# Fitting a minibinder to a mixed-charge surface on a DUF1330 protein

A protein surface that mixes acidic and basic side chains poses an awkward chemical problem. Its polar groups are already well served by water, so a binder must repay each one it buries with a suitable partner, and a charge that attracts one residue may repel the next. The target here, a DUF1330 domain-containing protein from Algoriphagus, presented such a surface, spread across helices, strands and loops.

Target sequence: MPAYVLVEVDIHDQDIYEEYKKHTPESIAEYGGKFIIRGNPIQVLEGEWNHDRLVMLEFKDRETAEKWYYSEKYTKAREIRSKGSKANFFIVDLK

Starting minibinder, 83 residues: SLKEEALDYLRELLEYLAGRFKNDPEFARRIYPGADPNNVYYLVEDLIDSVEDADEEEFRELYERRKEVFEELRRALEEARRR

Co-folded model of the target and the binder:
């Protein structure tokens, strides 16, 4: 059963965030992950959306998503991301 | 190829969004209804990233899933060229 990583992002330094984005596709693909949502526009039907960007990734399962998140390559990318943005990361299982 | 054609017109549109149509809410609403005009540049940039990262099969899937978006953006470029 696939698992999904949802990321809500607030960007305060776009140049740093662009540098981070150069590293993410390779790190995700290494674990068989795919972008499902990659900054697609948000239509708010009810409530508030107070973030700049939404990302949604698909992985084979929860364990694979966790291995990617804590991988050496993504950990290095995450260090760059945190200098230019604030993010909330969530894993959602479909089992 | 269809992928190379899409990258060509998306990249050109991005240059218009960075220049002549920077912070133009009427143009932004045409591209992404409901989107914040200040974020439309980054929405197009993210689509370019997705196309660049896709192989041929992945691109066909992306293109079919978001076909209306690709067609609207191509029309937006044609309008930008005329203005």
């Amino acid at each position: 059963m696939p698992a999904y990583v949802l990321v809500e992002v607030d960007i305060h330094d776009q140049d740093i965030y662009e540098e981070y984005k150069k590293h993410t596709p390779e790190s995700i693909a290494e674990y068989g992950g795919k972008f499902i949502i990659r900054g697609n526009p948000i239509q708010v039907l009810e409530g508030e959306w107070n973030h700049d960007r939404l990302v949604m990734l698909e992985f084979k399962d929860r364990e694979t998503a966790e291995k990617w998140y804590y991988s050496e390559k993504y950990t290095k990318a995450r260090e760059i991301r945190s200098k230019g943005s604030k993010a909330n990361f969530f894993i959602v299982d479909l089992k | 190829s269809l992928k190379e054609e899409a990258l060509d017109y998306l990249r050109e549109l991005l240059e218009y969004l960075a220049g002549r149509f920077k912070n133009d809410p009427e143009f932004a609403r045409r591209i992404y209804p409901g989107a914040d005009p200040n974020n439309v540049y980054y929405l197009v940039e993210d689509l370019i990233d997705s196309v660049e990262d896709a192989d041929e099969e992945e691109f066909r899937e992306l293109y079919e899933r978001r076909k209306e978006v690709f067609e609207e953006l191509r029309r937006a470029l044609e309008e930008a060229r005329r203005r």

All structures and changes in binding described here were predicted by computation, and none was observed in an experiment. Each variant was made from the current lead, meaning the best design up to that point, and compared with it. Replacements always refer to the binder.

## 1. E45Q/S50Q

Both replacements lay in the binder's third helix. E45 formed a salt bridge with target K21 but sat near the like-charged target E18, while S50 only grazed target R38.

The variant ranked lower than the starting design and could not be placed reliably on the target. Losing the salt bridge or crowding position 50 might have been responsible, but the two effects could not be separated.

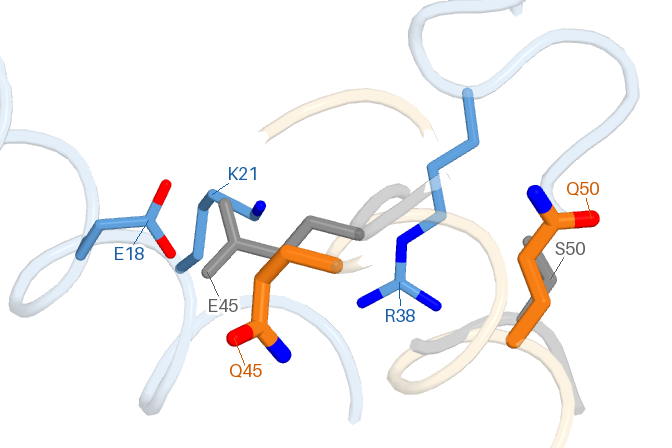
E45Q/S50Q near target E18, K21 and R38, with old side chains in gray, new ones in orange and target residues in blue. In every panel, a dashed line is a polar contact in that particular model; a bond that most other predictions lack is treated as absent in the text.

## 2. Y42R

Binder Y42, also in the third helix, rested against target Q14. With arginine in its place, computed binding went down, and no dependable pose emerged. A flexible, charged chain was probably a poor substitute for the broad packing face of an aromatic ring.

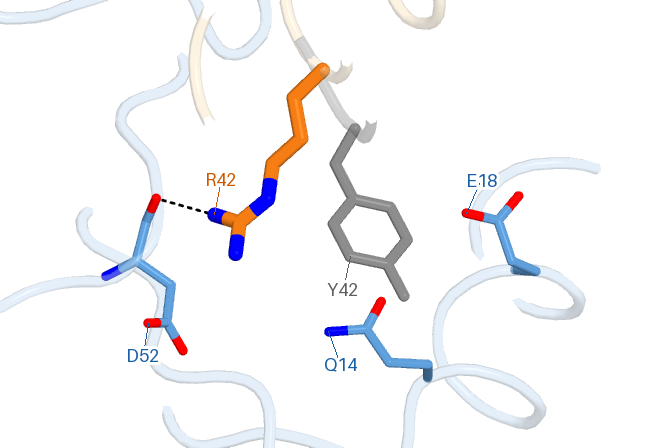
Y42R shown with target Q14, E18 and D52.

## 3. D49G/R66W

Binder D49 paired with target K21 and made a backbone hydrogen bond to target R38. Binder R66, in the fourth helix, lightly brushed target N40 and P41.

Together, the replacements were expected to hurt, and the binding geometry became uncertain. Glycine removed a carboxylate and may have loosened the helix, although the bulky tryptophan could also have contributed.

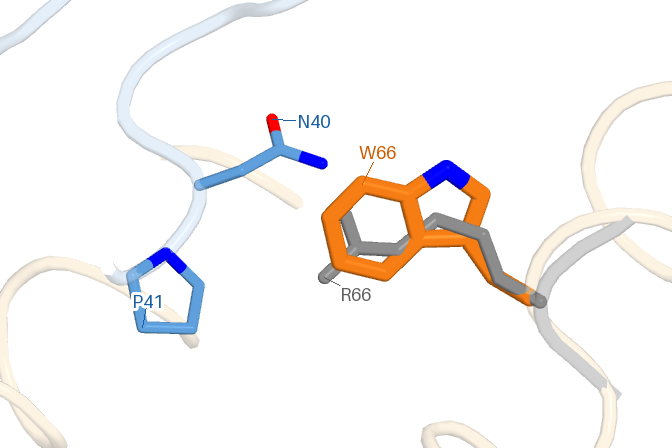
R66W beside target N40 and P41, with the variant superimposed on the earlier design's pose.

## 4. E45W/R66S

This variant put a large aromatic ring where binder E45 had faced target E18 and K21, and shortened binder R66 at the fringe of target N40 and P41.

The modelled interaction got weaker, with no trustworthy pose to inspect. Tryptophan may have fitted badly between two charged residues, but its effect was not isolated.

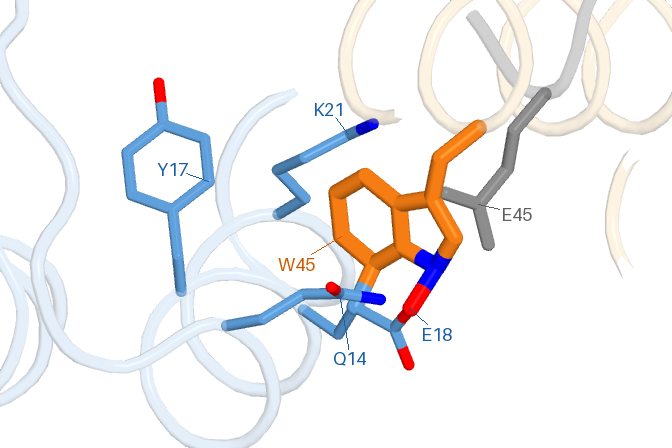
E45W among target Q14, Y17, E18 and K21.

## 5. S50D

Binder S50, in marginal contact with target R38, became aspartate. This variant ranked lower and lacked a well-defined pose, so the starting design remained the current lead.

An acid beside an arginine looks attractive on paper, and no contacts were available to explain the result. One possibility was repulsion from the binder's own D46, D49 and D53.

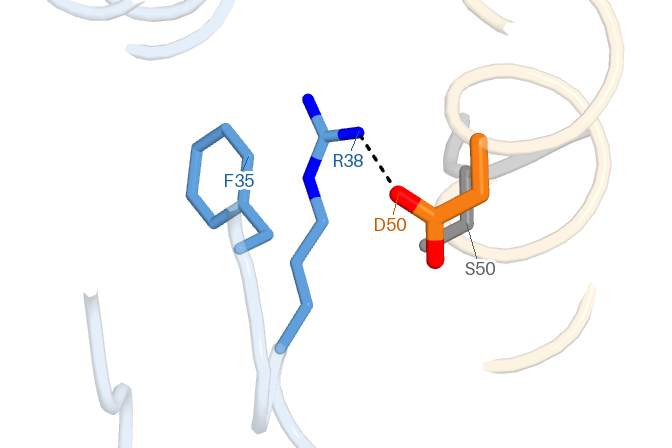
S50D next to target F35 and R38.

## 6. P33R/E45S

Binder P33 sat in a loop without any lasting target contact, while E45 lay between attraction to target K21 and repulsion from target E18. Computed binding went up, and the variant became the current lead, carrying both replacements forward.

S45 hydrogen-bonded to both E18 and K21, whereas R33 found no steady partner. Binder Y41 gained packing against target Q14, and binder Y42 against target I11, although binder D49 now lay near the like charge of E18. A small hydroxyl that can donate and accept hydrogen bonds plausibly suited this mixed pair of charges, but an effect of P33R on the loop could not be excluded.

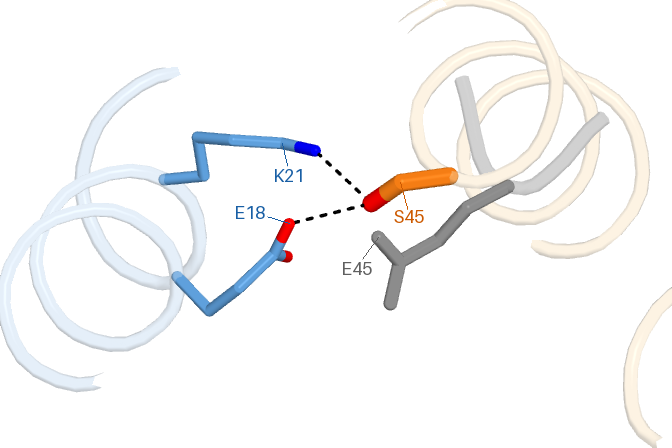
E45S with target E18 and K21.

## 7. D53E

In the current lead, D53 of the third helix formed a salt bridge with target R38. Lengthening it by one methylene group was expected to help, and D53E was kept.

The glutamate retained the salt bridge and also packed against target P25, a contact that aspartate had made in the starting design but no longer held. The extra reach probably let one side chain serve both partners.

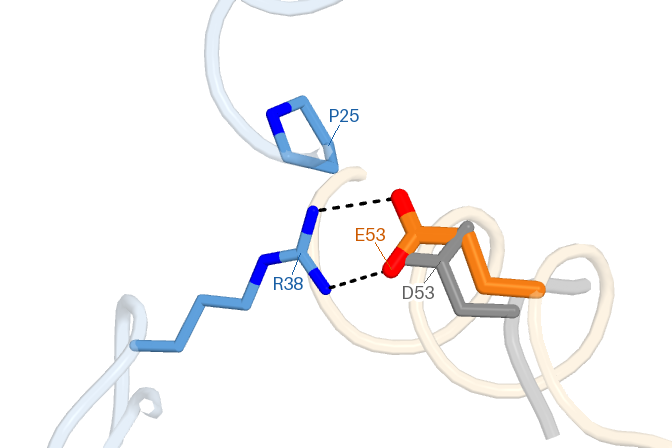
D53E alongside target P25 and R38.

## 8. L43F/D46Y

Binder L43 made only glancing contact with target G39 and P41. Binder D46 formed salt bridges with target K21 and R53, lay against target R38 and G39, and hydrogen-bonded to the G39 backbone.

With aromatic residues at both positions, the variant ranked far lower and had no reliable placement. The loss of the aspartate's polar network seemed the likeliest cause, though added bulk at position 43 may have mattered too.

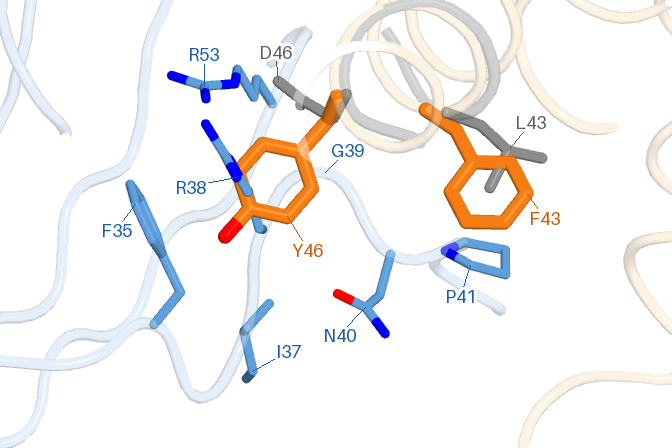
L43F/D46Y overlaid on the earlier design's pose, with target F35, I37, R38, G39, N40, P41 and R53.

## 9. E53K

This replacement reversed the charge of binder E53, which leaned on target P25 and paired with target R38. The modelled interaction got much weaker, and the pose was left unresolved. Lysine presumably turned attraction to the arginine into repulsion.

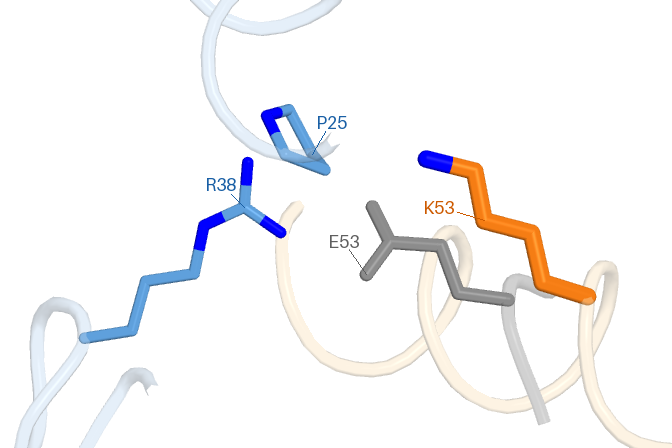
E53K shown with target P25 and R38.

## 10. N39D

Binder N39, near the beginning of the third helix, hydrogen-bonded to the backbone of target D52. When its amide became a carboxylate, computed binding went down sharply.

D39 hardly touched D52. Although similar in size to asparagine, a charged aspartate side chain cannot donate a hydrogen bond, and it also brought negative charge toward a target acid. Either feature could have accounted for the loss.

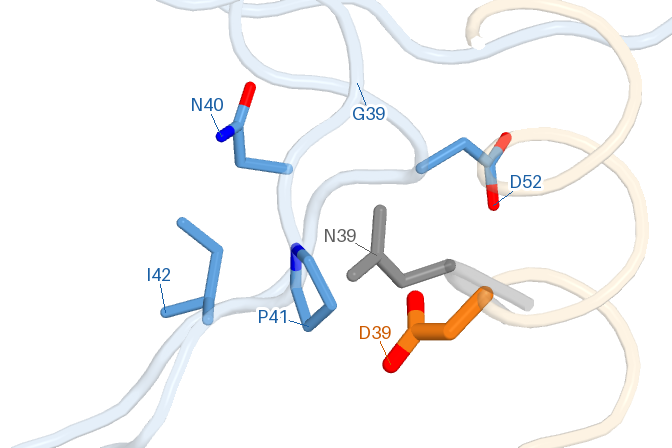
N39D near target G39, N40, P41, I42 and D52.

## 11. D36R

Binder D36 lay in the loop before the third helix and had no persistent contact with the target. The arginine variant ranked far higher and became the current lead.

R36 formed a salt bridge with target D52, packed against target N50, and hydrogen-bonded to the backbones of target N50 and H51. Nearby, binder N38 gained hydrogen bonds to target Q14 and the backbone of target I11. Arginine's length, positive charge and hydrogen-bond donors apparently fastened the binder loop to a target loop, which may also have steadied the neighbouring helix.

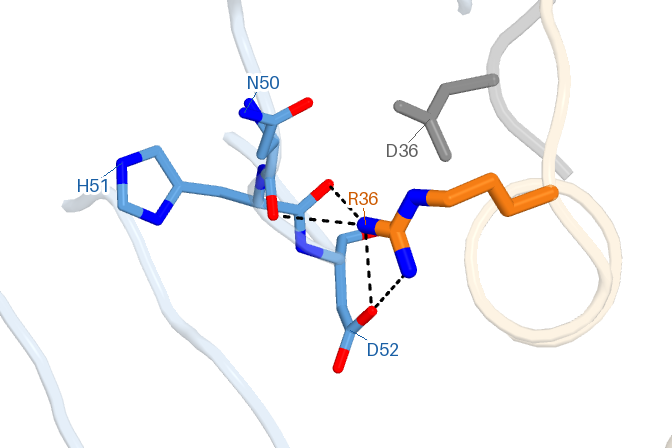
D36R with target N50, H51 and D52, the old binder being superimposed on the new pose.

## 12. K22Y/D46A

Binder K22, a loop residue, only skimmed target Q14. Binder D46 still bridged target K21 and R53 while contacting target R38 and G39.

The pair was expected to hurt badly, and no convincing complex was obtained. Alanine was unlikely to crowd the site, so the missing carboxylate offered a natural explanation, with the caveat that K22Y was never examined alone.

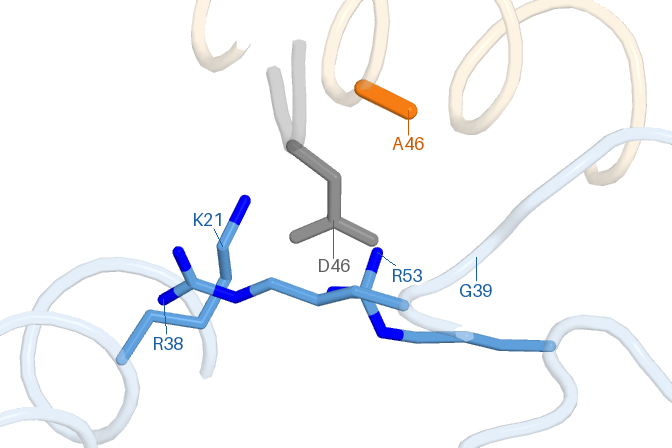
D46A among target K21, R38, G39 and R53.

## 13. R36N

Binder R36, which held the target loop at N50 and H51 and paired with target D52, was exchanged for a shorter, neutral amide. Computed binding went down steeply.

N36 kept only a faint contact with H51. Binder N38 lost its hydrogen bonds to target I11 and Q14, and a new one from binder Y41 to Q14 did not compensate. This suggested that the benefit of D36R owed much to arginine's own reach and charge, beyond the removal of an acid.

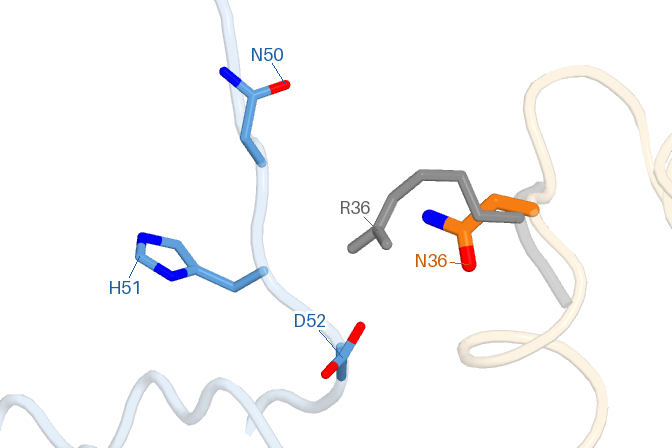
R36N beside target N50, H51 and D52.

## 14. D46P

Here binder D46 alone was replaced, in the midst of its contacts with target K21, R38, G39 and R53. The variant ranked far below the current lead, and its position on the target was uncertain.

Proline could not form the salt bridges, and it lacks the backbone NH needed for regular helical hydrogen bonding. Lost contacts and a distorted helix were therefore both plausible causes.

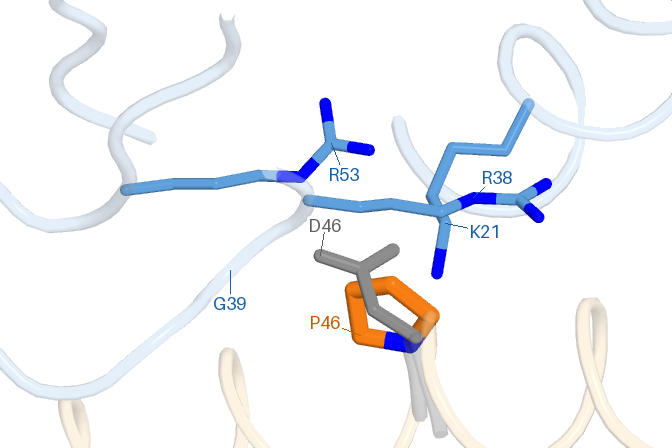
D46P laid over the earlier design's pose, with target K21, R38, G39 and R53.

## 15. Y42F

Binder Y42 now nestled against target I11, Y17 and R53. Removing its hydroxyl left computed binding about the same, and the current lead kept tyrosine.

F42 preserved those packing contacts and also touched target Q14. Taken with the earlier Y42R result, this implied that the aromatic ring did the useful work and the hydroxyl added little.

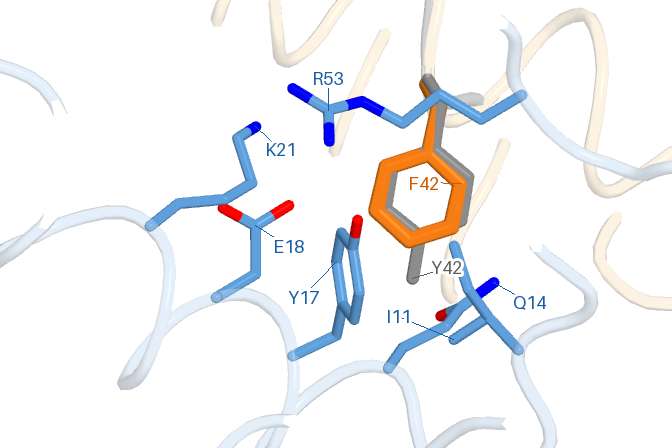
Y42F surrounded by target I11, Q14, Y17, E18, K21 and R53.

## 16. N39T/E53Y

Binder N39 hydrogen-bonded to the backbones of target H51 and D52. Farther along the helix, binder E53 engaged target P25 and R38. With both replaced, the modelled interaction became far weaker.

T39 scarcely reached H51 and D52, and Y53 made no sustained target contact. Threonine was probably too short to mimic the amide, and tyrosine offered no charge for R38. How the penalty divided between them remained unknown.

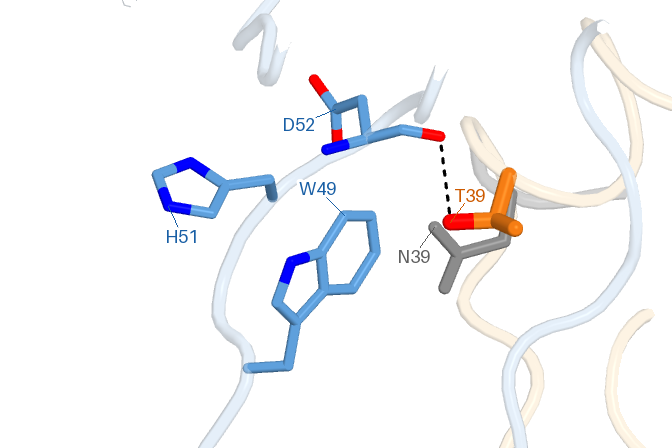
N39T near target W49, H51 and D52.

## 17. N38M/D46P

Binder N38 hydrogen-bonded to target Q14, D52 and the I11 backbone, and also packed against D52. Its replacement by methionine was combined with proline in place of binder D46, the partner of target K21 and R53.

This variant ranked much lower and gave no credible pose. Methionine could not have reproduced the amide's hydrogen bonds, but D46P alone had already caused a large predicted loss, so little could be concluded about position 38.

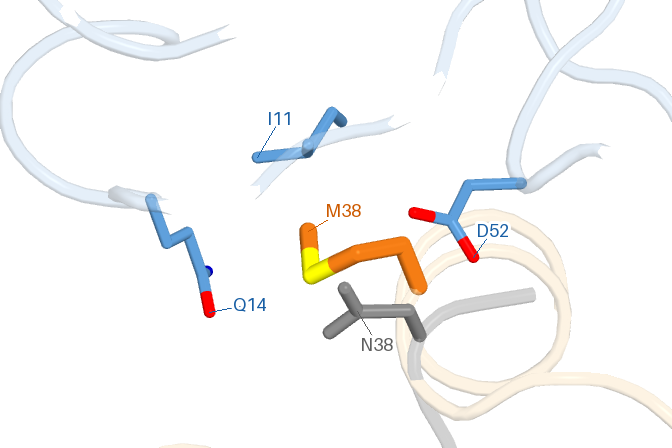
N38M with target I11, Q14 and D52.

## 18. E53M

Binder E53, in contact with target P25 and R38, became the similarly long but uncharged methionine. The replacement was expected to hurt and was not kept.

M53 still packed against P25, but the salt bridge was gone. The penalty was milder than with lysine, consistent with a position that preferred a negative charge and was least suited to a positive one.

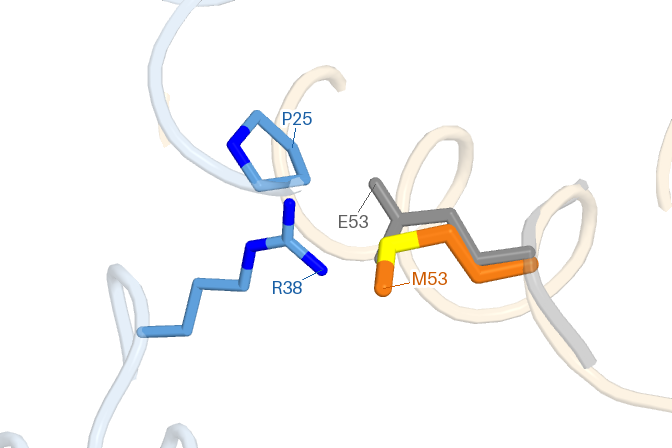
E53M next to target P25 and R38.

## The highest-ranked design

The best design came from variant 11 and carried P33R/D36R/E45S/D53E. It ranked far higher than the starting design, and its interface was predicted with confidence.

Final sequence: SLKEEALDYLRELLEYLAGRFKNDPEFARRIYRGARPNNVYYLVSDLIDSVEEADEEEFRELYERRKEVFEELRRALEEARRR

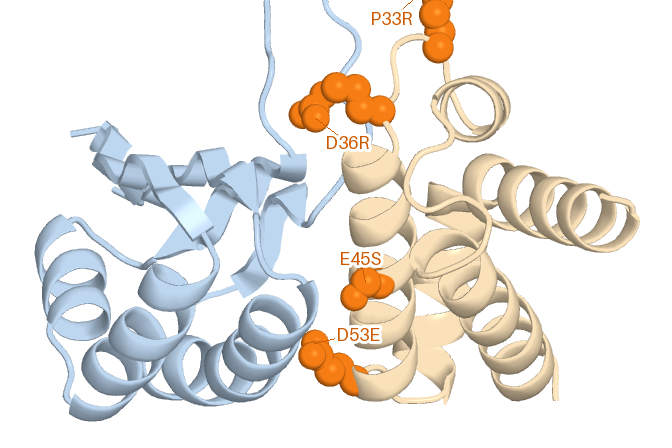
The whole final complex, with the target in pale blue, the binder in pale orange and side chains that differ from the start as orange spheres.

## What this target wanted from a binder

The predictions favored a helix that presented acids to the target's basic residues. Binder D46 bridged target K21 and R53, binder D49 also paired with K21, and glutamate at binder position 53 reached both target R38 and P25. At binder position 45, facing the opposite charges of target E18 and K21, a small hydroxyl appeared suitable, although serine was only examined together with P33R.

Around target N50, H51 and D52, the predictions favored hydrogen-bond donors: a long, positive arginine at binder position 36 and a neutral asparagine at 39. Binder position 42 called for an aromatic ring, with tyrosine and phenylalanine ranking alike. In the final model, binder N38 and S50 added hydrogen bonds, binder Y32 and L43 packed against target P41, and binder Y41 lay against target Q14 and E18.

The predictions argued against acids at binder positions 39 and 50, short side chains at 36, arginine at 42, and a neutral or positive residue at 53. Every variant that replaced D46 ranked far lower. Across this mixed surface, computed binding was best when each side chain's charge, reach and hydrogen bonding matched its immediate neighbours.